The target is a cytokinin riboside 5'-monophosphate phosphoribohydrolase from Alphaproteobacteria, possibly a single domain of it: MKLTSLCVYCGSSMGTAPAIMAAADRFGGLMAASGVELVYGGGGIGVMGALARAVLAEGGKVTGIIPKFLTEVEAGFHEVSELIVTDSMHERKQLMFERSQAFVALPGGIGTVEETIEMLTWAQLGRHSYPIVIANLDGFWTPLIELLDHIIKAGFARSDIRRIYSVVDKVEDIIPRIETAL

The starting design is a minibinder of 73 residues: RMSPQAAFLEARYEEFKARLRRRRIKLKNKYAVQSVFSYVVGRAAFRMGGRPLTADMLREVMEEVADKLARRQ

The predicted pose of the binder on its target:
Amino acid sequence: MKLTSLCVYCGSSMGTAPAIMAAADRFGGLMAASGVELVYGGGGIGVMGALARAVLAEGGKVTGIIPKFLTEVEAGFHEVSELIVTDSMHERKQLMFERSQAFVALPGGIGTVEETIEMLTWAQLGRHSYPIVIANLDGFWTPLIELLDHIIKAGFARSDIRRIYSVVDKVEDIIPRIETAL
Amino acid sequence: RMSPQAAFLEARYEEFKARLRRRRIKLKNKYAVQSVFSYVVGRAAFRMGGRPLTADMLREVMEEVADKLARRQ
């Protein structure tokens, strides 16, 4: 099945590794070239900003979803194709889910971790079966993957939770991995 | 304590702000400036193809972006 809209969770800062920012720029180009709409948090700074601007620069479609209280701090990016301003983080996460066929985590902070874990939890509880990809760029998410493995080994999650997500090491593998799972 | 990479980017960010002022390019607020600079960094880092990011590459991309912004005014 062909991917047409993808939710990307990623950081609102640039981080310390330029390779992460380069990967965001590259992935934005790949999304646009593949005709995949970006659905994201609506911010204009950091990884989020680089990704959204890269999609738009190549003529792709971007829907940003940002709660009102974050519009200044994350620099709500009004130049995207559609910017939806919500009243709460709950509404932001719900709309990002409703607009998307799959979910990917690029490098990011605590909010990215929270969003990723919530999608894993929803899938574990049977609330959805959409593909979830962890983009382990330069090993960024290795600690998270190890934490999930630890939780399984400790008996707090069944081992079949590993089938809910997949891991890629390069942005070029994200869309192909998702389309295989659709 | 600021890392060498963070200090490098901070200096380039100051150069970018100065470039916008010299060209009389006005963005809505400081977050809009940070947003465009994030794009500059991503674009420049991609062009380096895995090599360390240089001030010359950042300045090249800054000029390209500033040119685009000036035409939109």

The site combines helices and loops. The target's helices supply Pro18, Met21, Ala22, Asp25 and Arg26 in one stretch, and Ala50, Arg53, Ala54, Ala57 and Glu58 in another. Its loops supply Met14, Thr16 and the segment Gly44, Ile45, Gly46, while Glu72 and Ala75 lie toward one edge. The binder meets this surface mainly through its second helix, from Tyr31 to Phe46.

All structures and binding effects described here are computational predictions, with no experimental measurement behind them. Each step makes a mutation in the reference, the best design up to that point, and is judged against it.

## Step 1: serine to histidine at 38

The mutation p.Ser38His, in the binder's second helix, is strongly favored by the calculation. Ser38 lies against the target's Met14, Ile45 and Gly46 and forms a hydrogen bond to the Gly46 backbone. Histidine keeps that bond and the contacts with Met14 and Gly46, although Ile45 drops out in this model and the binder's Phe37 loses Met14.

These contacts alone do not explain so large a gain. A plausible inference is that the imidazole ring fills the space beside the loops better than serine while still offering a polar group to the backbone. His38 enters the reference.

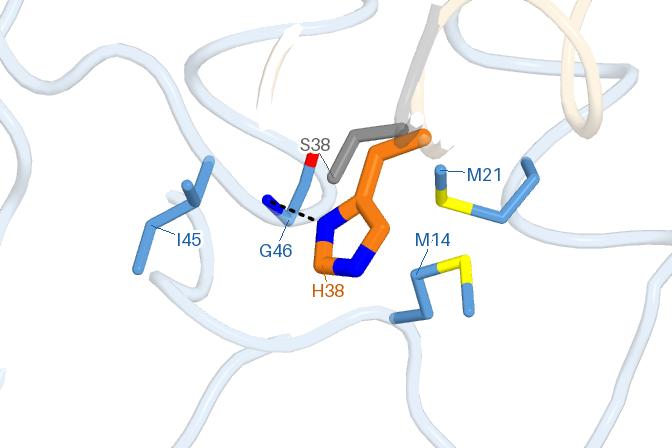
The p.Ser38His mutation beside the target's Met14, Met21, Ile45 and Gly46, with the old side chain in gray, the new one in orange and target residues in blue. Dashes in these pictures mark polar contacts in a single prediction; the text follows the consensus of the predictions, so the two can differ.

## Step 2: tyrosine to phenylalanine at 39

With p.Tyr39Phe, one position along the helix, the design ranks higher. Tyrosine rests against the target's Arg53, and phenylalanine keeps this contact while also reaching Ala54. The two rings differ only by a hydroxyl, which is costly to bury without a partner. Removing it probably lets the ring settle against the alanine methyl group. Phe39 is carried forward.

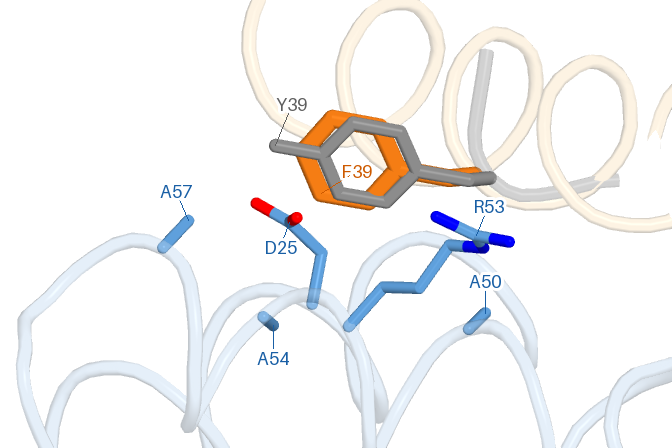
The p.Tyr39Phe mutation, shown with the target's Asp25, Ala50, Arg53, Ala54 and Ala57.

## Step 3: arginine to tyrosine at 43

The mutation p.Arg43Tyr is computed to be highly unfavorable. In the reference, the binder's Arg43 lies against the target's Asp25 and forms a salt bridge with it. The variant cannot be placed on the target with confidence, so its contacts are unknown. Loss of the charge pair is a likely cause, and a rigid ring may also fit poorly where a flexible chain lay. Arg43 stays.

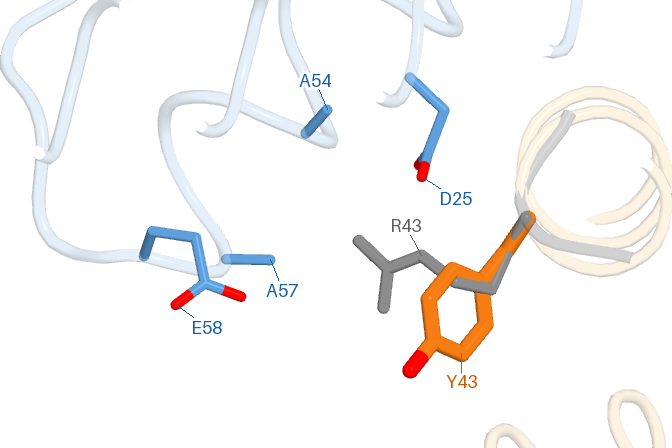
The p.Arg43Tyr variant laid onto the earlier design's pose, with the target's Asp25, Ala54, Ala57 and Glu58.

## Step 4: phenylalanine to arginine at 46

At the far end of the binding face, p.Phe46Arg is predicted to stabilize the complex. The binder's Phe46 covers the target's Ala22, Asp25 and Arg26. Arginine retains these contacts and adds a salt bridge to Asp25, which now pairs with both Arg43 and Arg46. The long side chain appears to replace the ring's packing while supplying a complementary charge, despite the target's Arg26 nearby. Arg46 joins the reference.

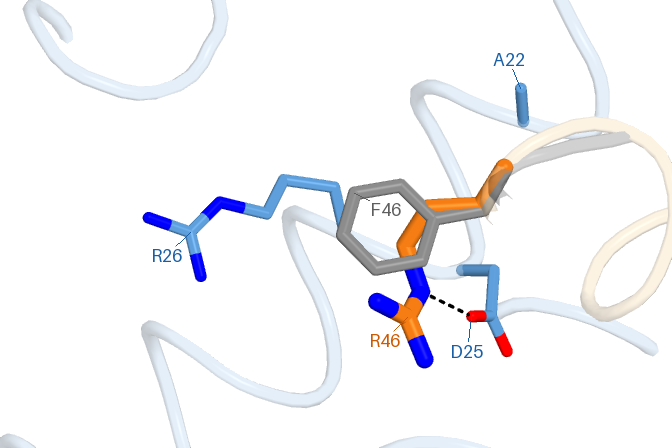
The p.Phe46Arg mutation next to the target's Ala22, Asp25 and Arg26.

## Step 5: histidine to alanine at 38

The design carrying p.His38Ala ranks far lower. In the current reference, His38 touches the target's Met14, Ile45 and Gly46 and hydrogen-bonds to the Gly46 backbone. Alanine retains only the contact with Gly46, and the hydrogen bond disappears.

The disturbance spreads along the binder: Gln5 loses the target's Pro18, Gln34 loses Ile45, and Phe39 loses Ala54. Phe37 and Val41 gain contacts with Met14 and Met21, respectively, while Arg46 comes close to the like charge of Arg26. Taken with serine, this suggests that position 38 benefits from both volume and hydrogen bonding. His38 is retained.

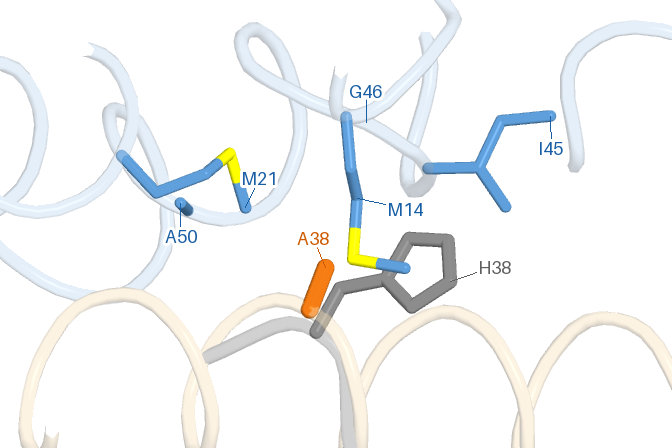
The p.His38Ala mutation among the target's Met14, Met21, Ile45, Gly46 and Ala50.

## Step 6: glycine to asparagine at 42

The calculation strongly disfavors p.Gly42Asn. The binder's Gly42, in the second helix, only grazes the target's Met21, Ala22 and Asp25, and the asparagine variant yields no reliable bound arrangement. The likely reason is steric: glycine allows the helices to approach closely, leaving little room for a side chain. Sparse contact therefore need not mean that a position is free to vary. Gly42 stays.

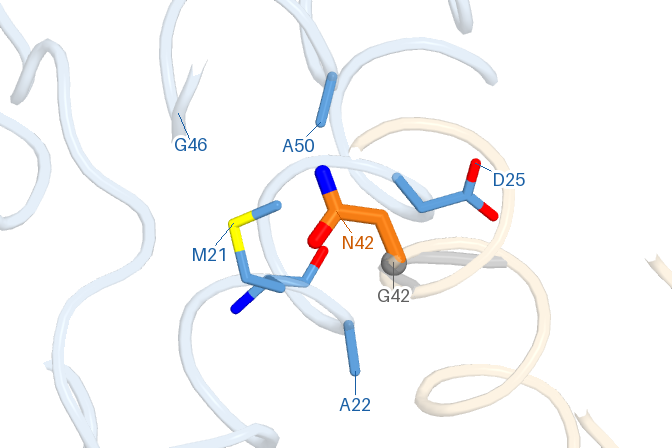
The p.Gly42Asn variant superimposed on the earlier design's pose, with the target's Met21, Ala22, Asp25, Gly46 and Ala50.

## Step 7: glutamine to methionine at 5

In the first helix, p.Gln5Met leaves the ranking essentially unchanged. Gln5 touches the target's Pro18 and hydrogen-bonds to the Thr16 backbone. Methionine keeps Pro18 but loses the bond, and the binder's Leu53 gains a contact with Pro18. The added nonpolar contact may offset the lost polar one, or both may matter little. The reference keeps Gln5.

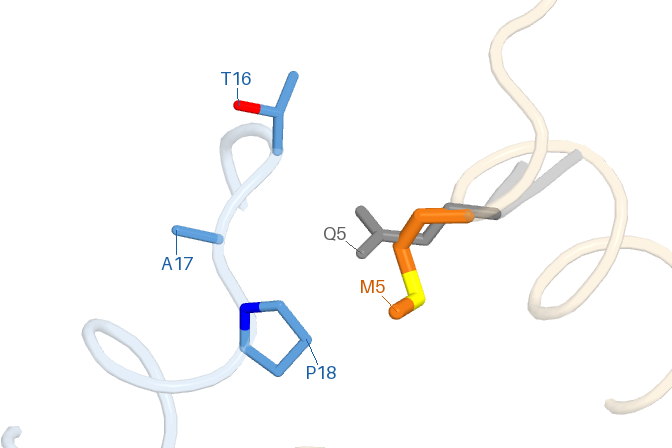
The p.Gln5Met mutation beside the target's Thr16, Ala17 and Pro18.

## Step 8: alanine to glutamine at 7

The mutation p.Ala7Gln is computed to be neutral. Neither residue at this first-helix position makes a persistent contact with the target, so the added amide has no evident partner across the interface. Ala7 remains.

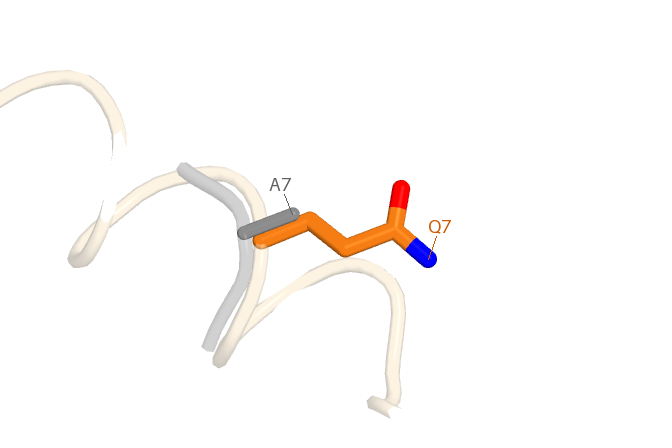
The p.Ala7Gln mutation, with no target residue near enough to be drawn.

## Step 9: valine to leucine at 36

With p.Val36Leu, the design ranks about level with the reference. Val36, in the second helix, just brushes the target's Arg53, whereas the longer leucine lies against it. This extra contact brings no predicted benefit, perhaps because it remains partly exposed to solvent. The mutation is not adopted.

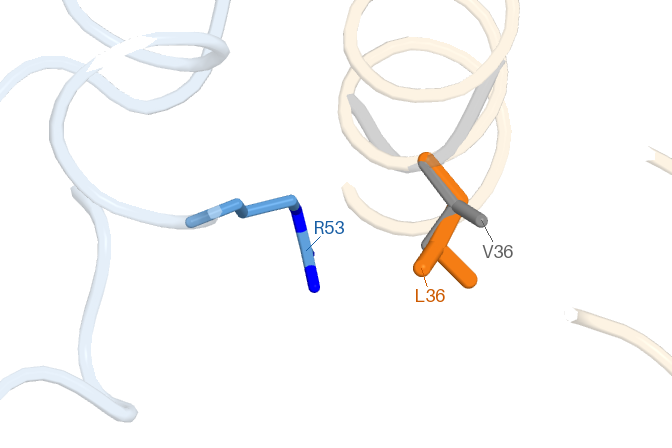
The p.Val36Leu mutation and the target's Arg53.

## Step 10: arginine to lysine at 43

The mutation p.Arg43Lys is predicted to destabilize the complex. Lysine preserves the salt bridge to the target's Asp25 but loses arginine's packing against that residue, and the binder's Arg46 moves near the target's positively charged Arg26. The penalty is smaller than with tyrosine, which suggests that charge supplies part of what this position needs and the broad, flat guanidinium group adds more. Arg43 is kept.

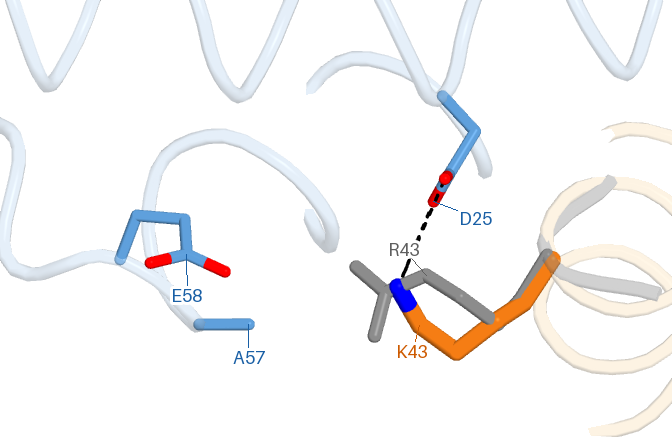
The p.Arg43Lys mutation, shown with the target's Asp25, Ala57 and Glu58.

## Step 11: tyrosine to glutamate at 31

Near the beginning of the second helix, p.Tyr31Glu is neither favored nor disfavored. In the reference, Tyr31 rests on the target's Ala75, and glutamate does the same. Exchanging a ring for an acid without consequence suggests that this peripheral contact demands little. Tyr31 stays.

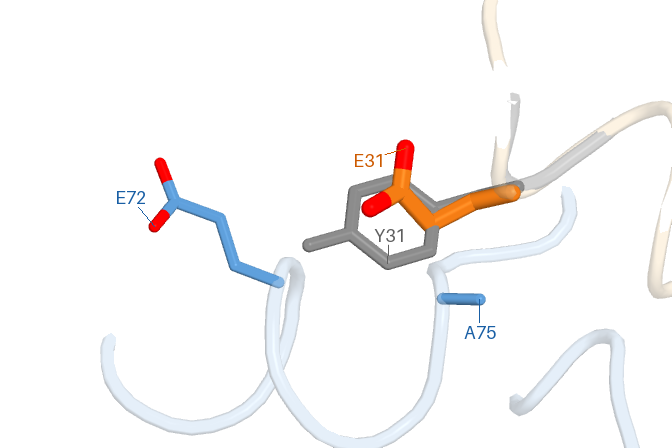
The p.Tyr31Glu mutation near the target's Glu72 and Ala75.

## Step 12: phenylalanine to tyrosine at 39

The mutation p.Phe39Tyr, which restores the starting residue, ranks lower. The ring still meets the target's Arg53 but loses Ala54, and the binder's Arg46 again approaches the target's Arg26. This mirrors step 2, now with Arg46 present, and strengthens the inference that a hydroxyl hinders the fit beside Ala54. Phe39 remains in the reference.

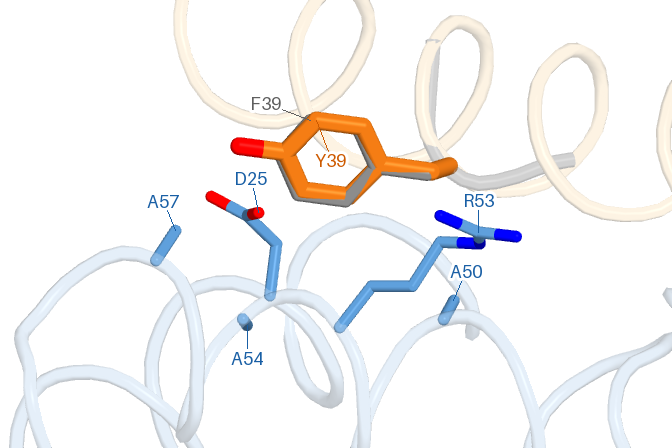
The p.Phe39Tyr mutation with the target's Asp25, Ala50, Arg53, Ala54 and Ala57.

## Step 13: tyrosine to tryptophan at 31

The calculation rates p.Tyr31Trp about the same as the reference. Like tyrosine, the larger indole ring touches the target's Ala75, and it finds no additional partner for its extra surface. Tryptophan is not carried forward.

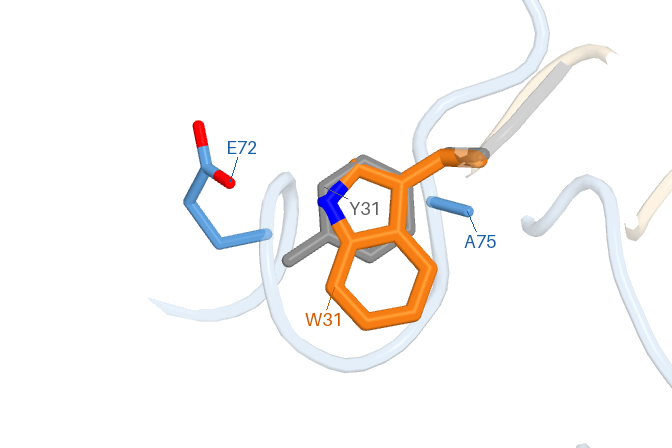
The p.Tyr31Trp mutation beside the target's Glu72 and Ala75.

## Step 14: leucine to methionine at 9

For p.Leu9Met, in the first helix, the predicted stability of the complex hardly changes. Both side chains make only glancing contact with the target's Met14, so methionine's flexibility seems to offer nothing here. The binder's Gln5 loses its contact with Pro18 at no evident cost. Leu9 stays.

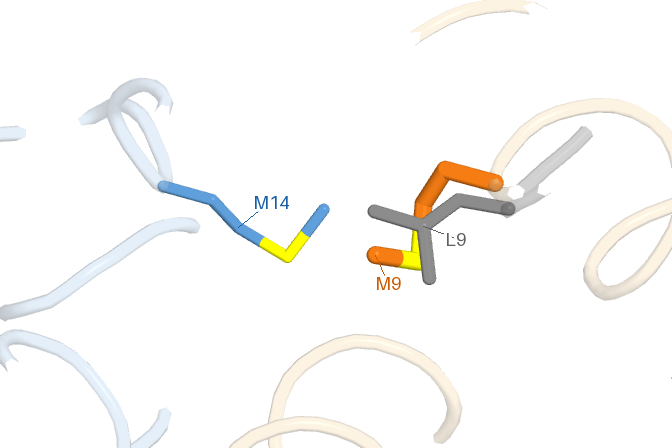
The p.Leu9Met mutation and the target's Met14.

## Step 15: tyrosine to phenylalanine at 31

The mutation p.Tyr31Phe ranks alongside the reference. Phenylalanine preserves the contact with the target's Ala75. The same hydroxyl removal that helps at position 39 makes no difference here, presumably because this position is less enclosed. Tyr31 is retained.

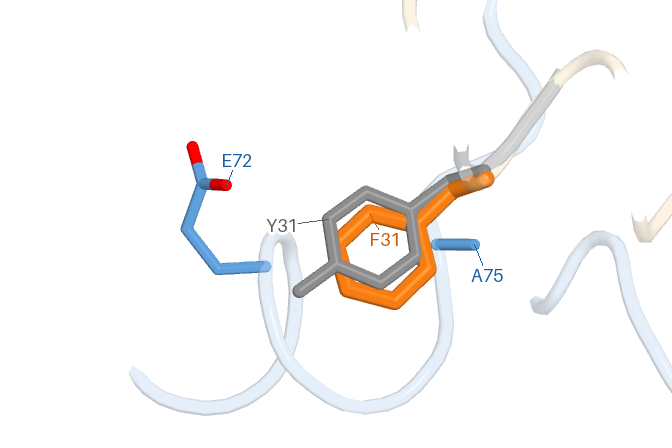
The p.Tyr31Phe mutation near the target's Glu72 and Ala75.

## The resulting design

The best design carries p.Ser38His/p.Tyr39Phe/p.Phe46Arg. It ranks far above the starting design, and its interface is predicted with confidence.

Its sequence is: RMSPQAAFLEARYEEFKARLRRRRIKLKNKYAVQSVFHFVVGRAARRMGGRPLTADMLREVMEEVADKLARRQ

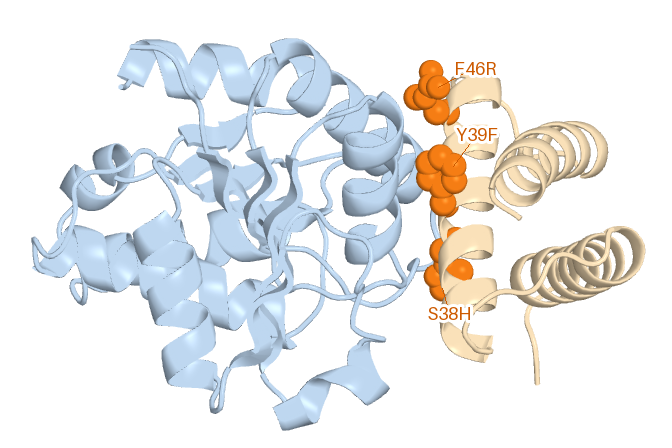
The whole final complex, with the target in pale blue, the binder in pale orange and the side chains that differ from the start as orange spheres.

## What the target asks of a binder

The predictions favor a closely seated helix whose interface is carried by positions 38, 39, 42, 43 and 46. At 38, they favor histidine, which fits against the target's Met14 and Ile45 and hydrogen-bonds to the Gly46 backbone. At 39, they favor phenylalanine against Arg53 and Ala54. Glycine at 42 appears to permit the close approach, and arginines at 43 and 46 pair with the target's Asp25.

The binder's Gln34, Ser35, Val41 and Ala45 add supporting contacts, including hydrogen bonds from Ser35 to the target's Gly44 backbone and Arg53, but these positions are untested. Positions 5, 7, 9, 31 and 36 tolerate the mutations tried without gaining from them.

The calculations argue against a small residue at 38, a ring hydroxyl at 39, the added bulk of asparagine at 42, and replacing Arg43, even with lysine. Close approach of Arg46 to the target's Arg26 also deserves watching, since it accompanies several lower-ranked variants, although no step isolates its effect.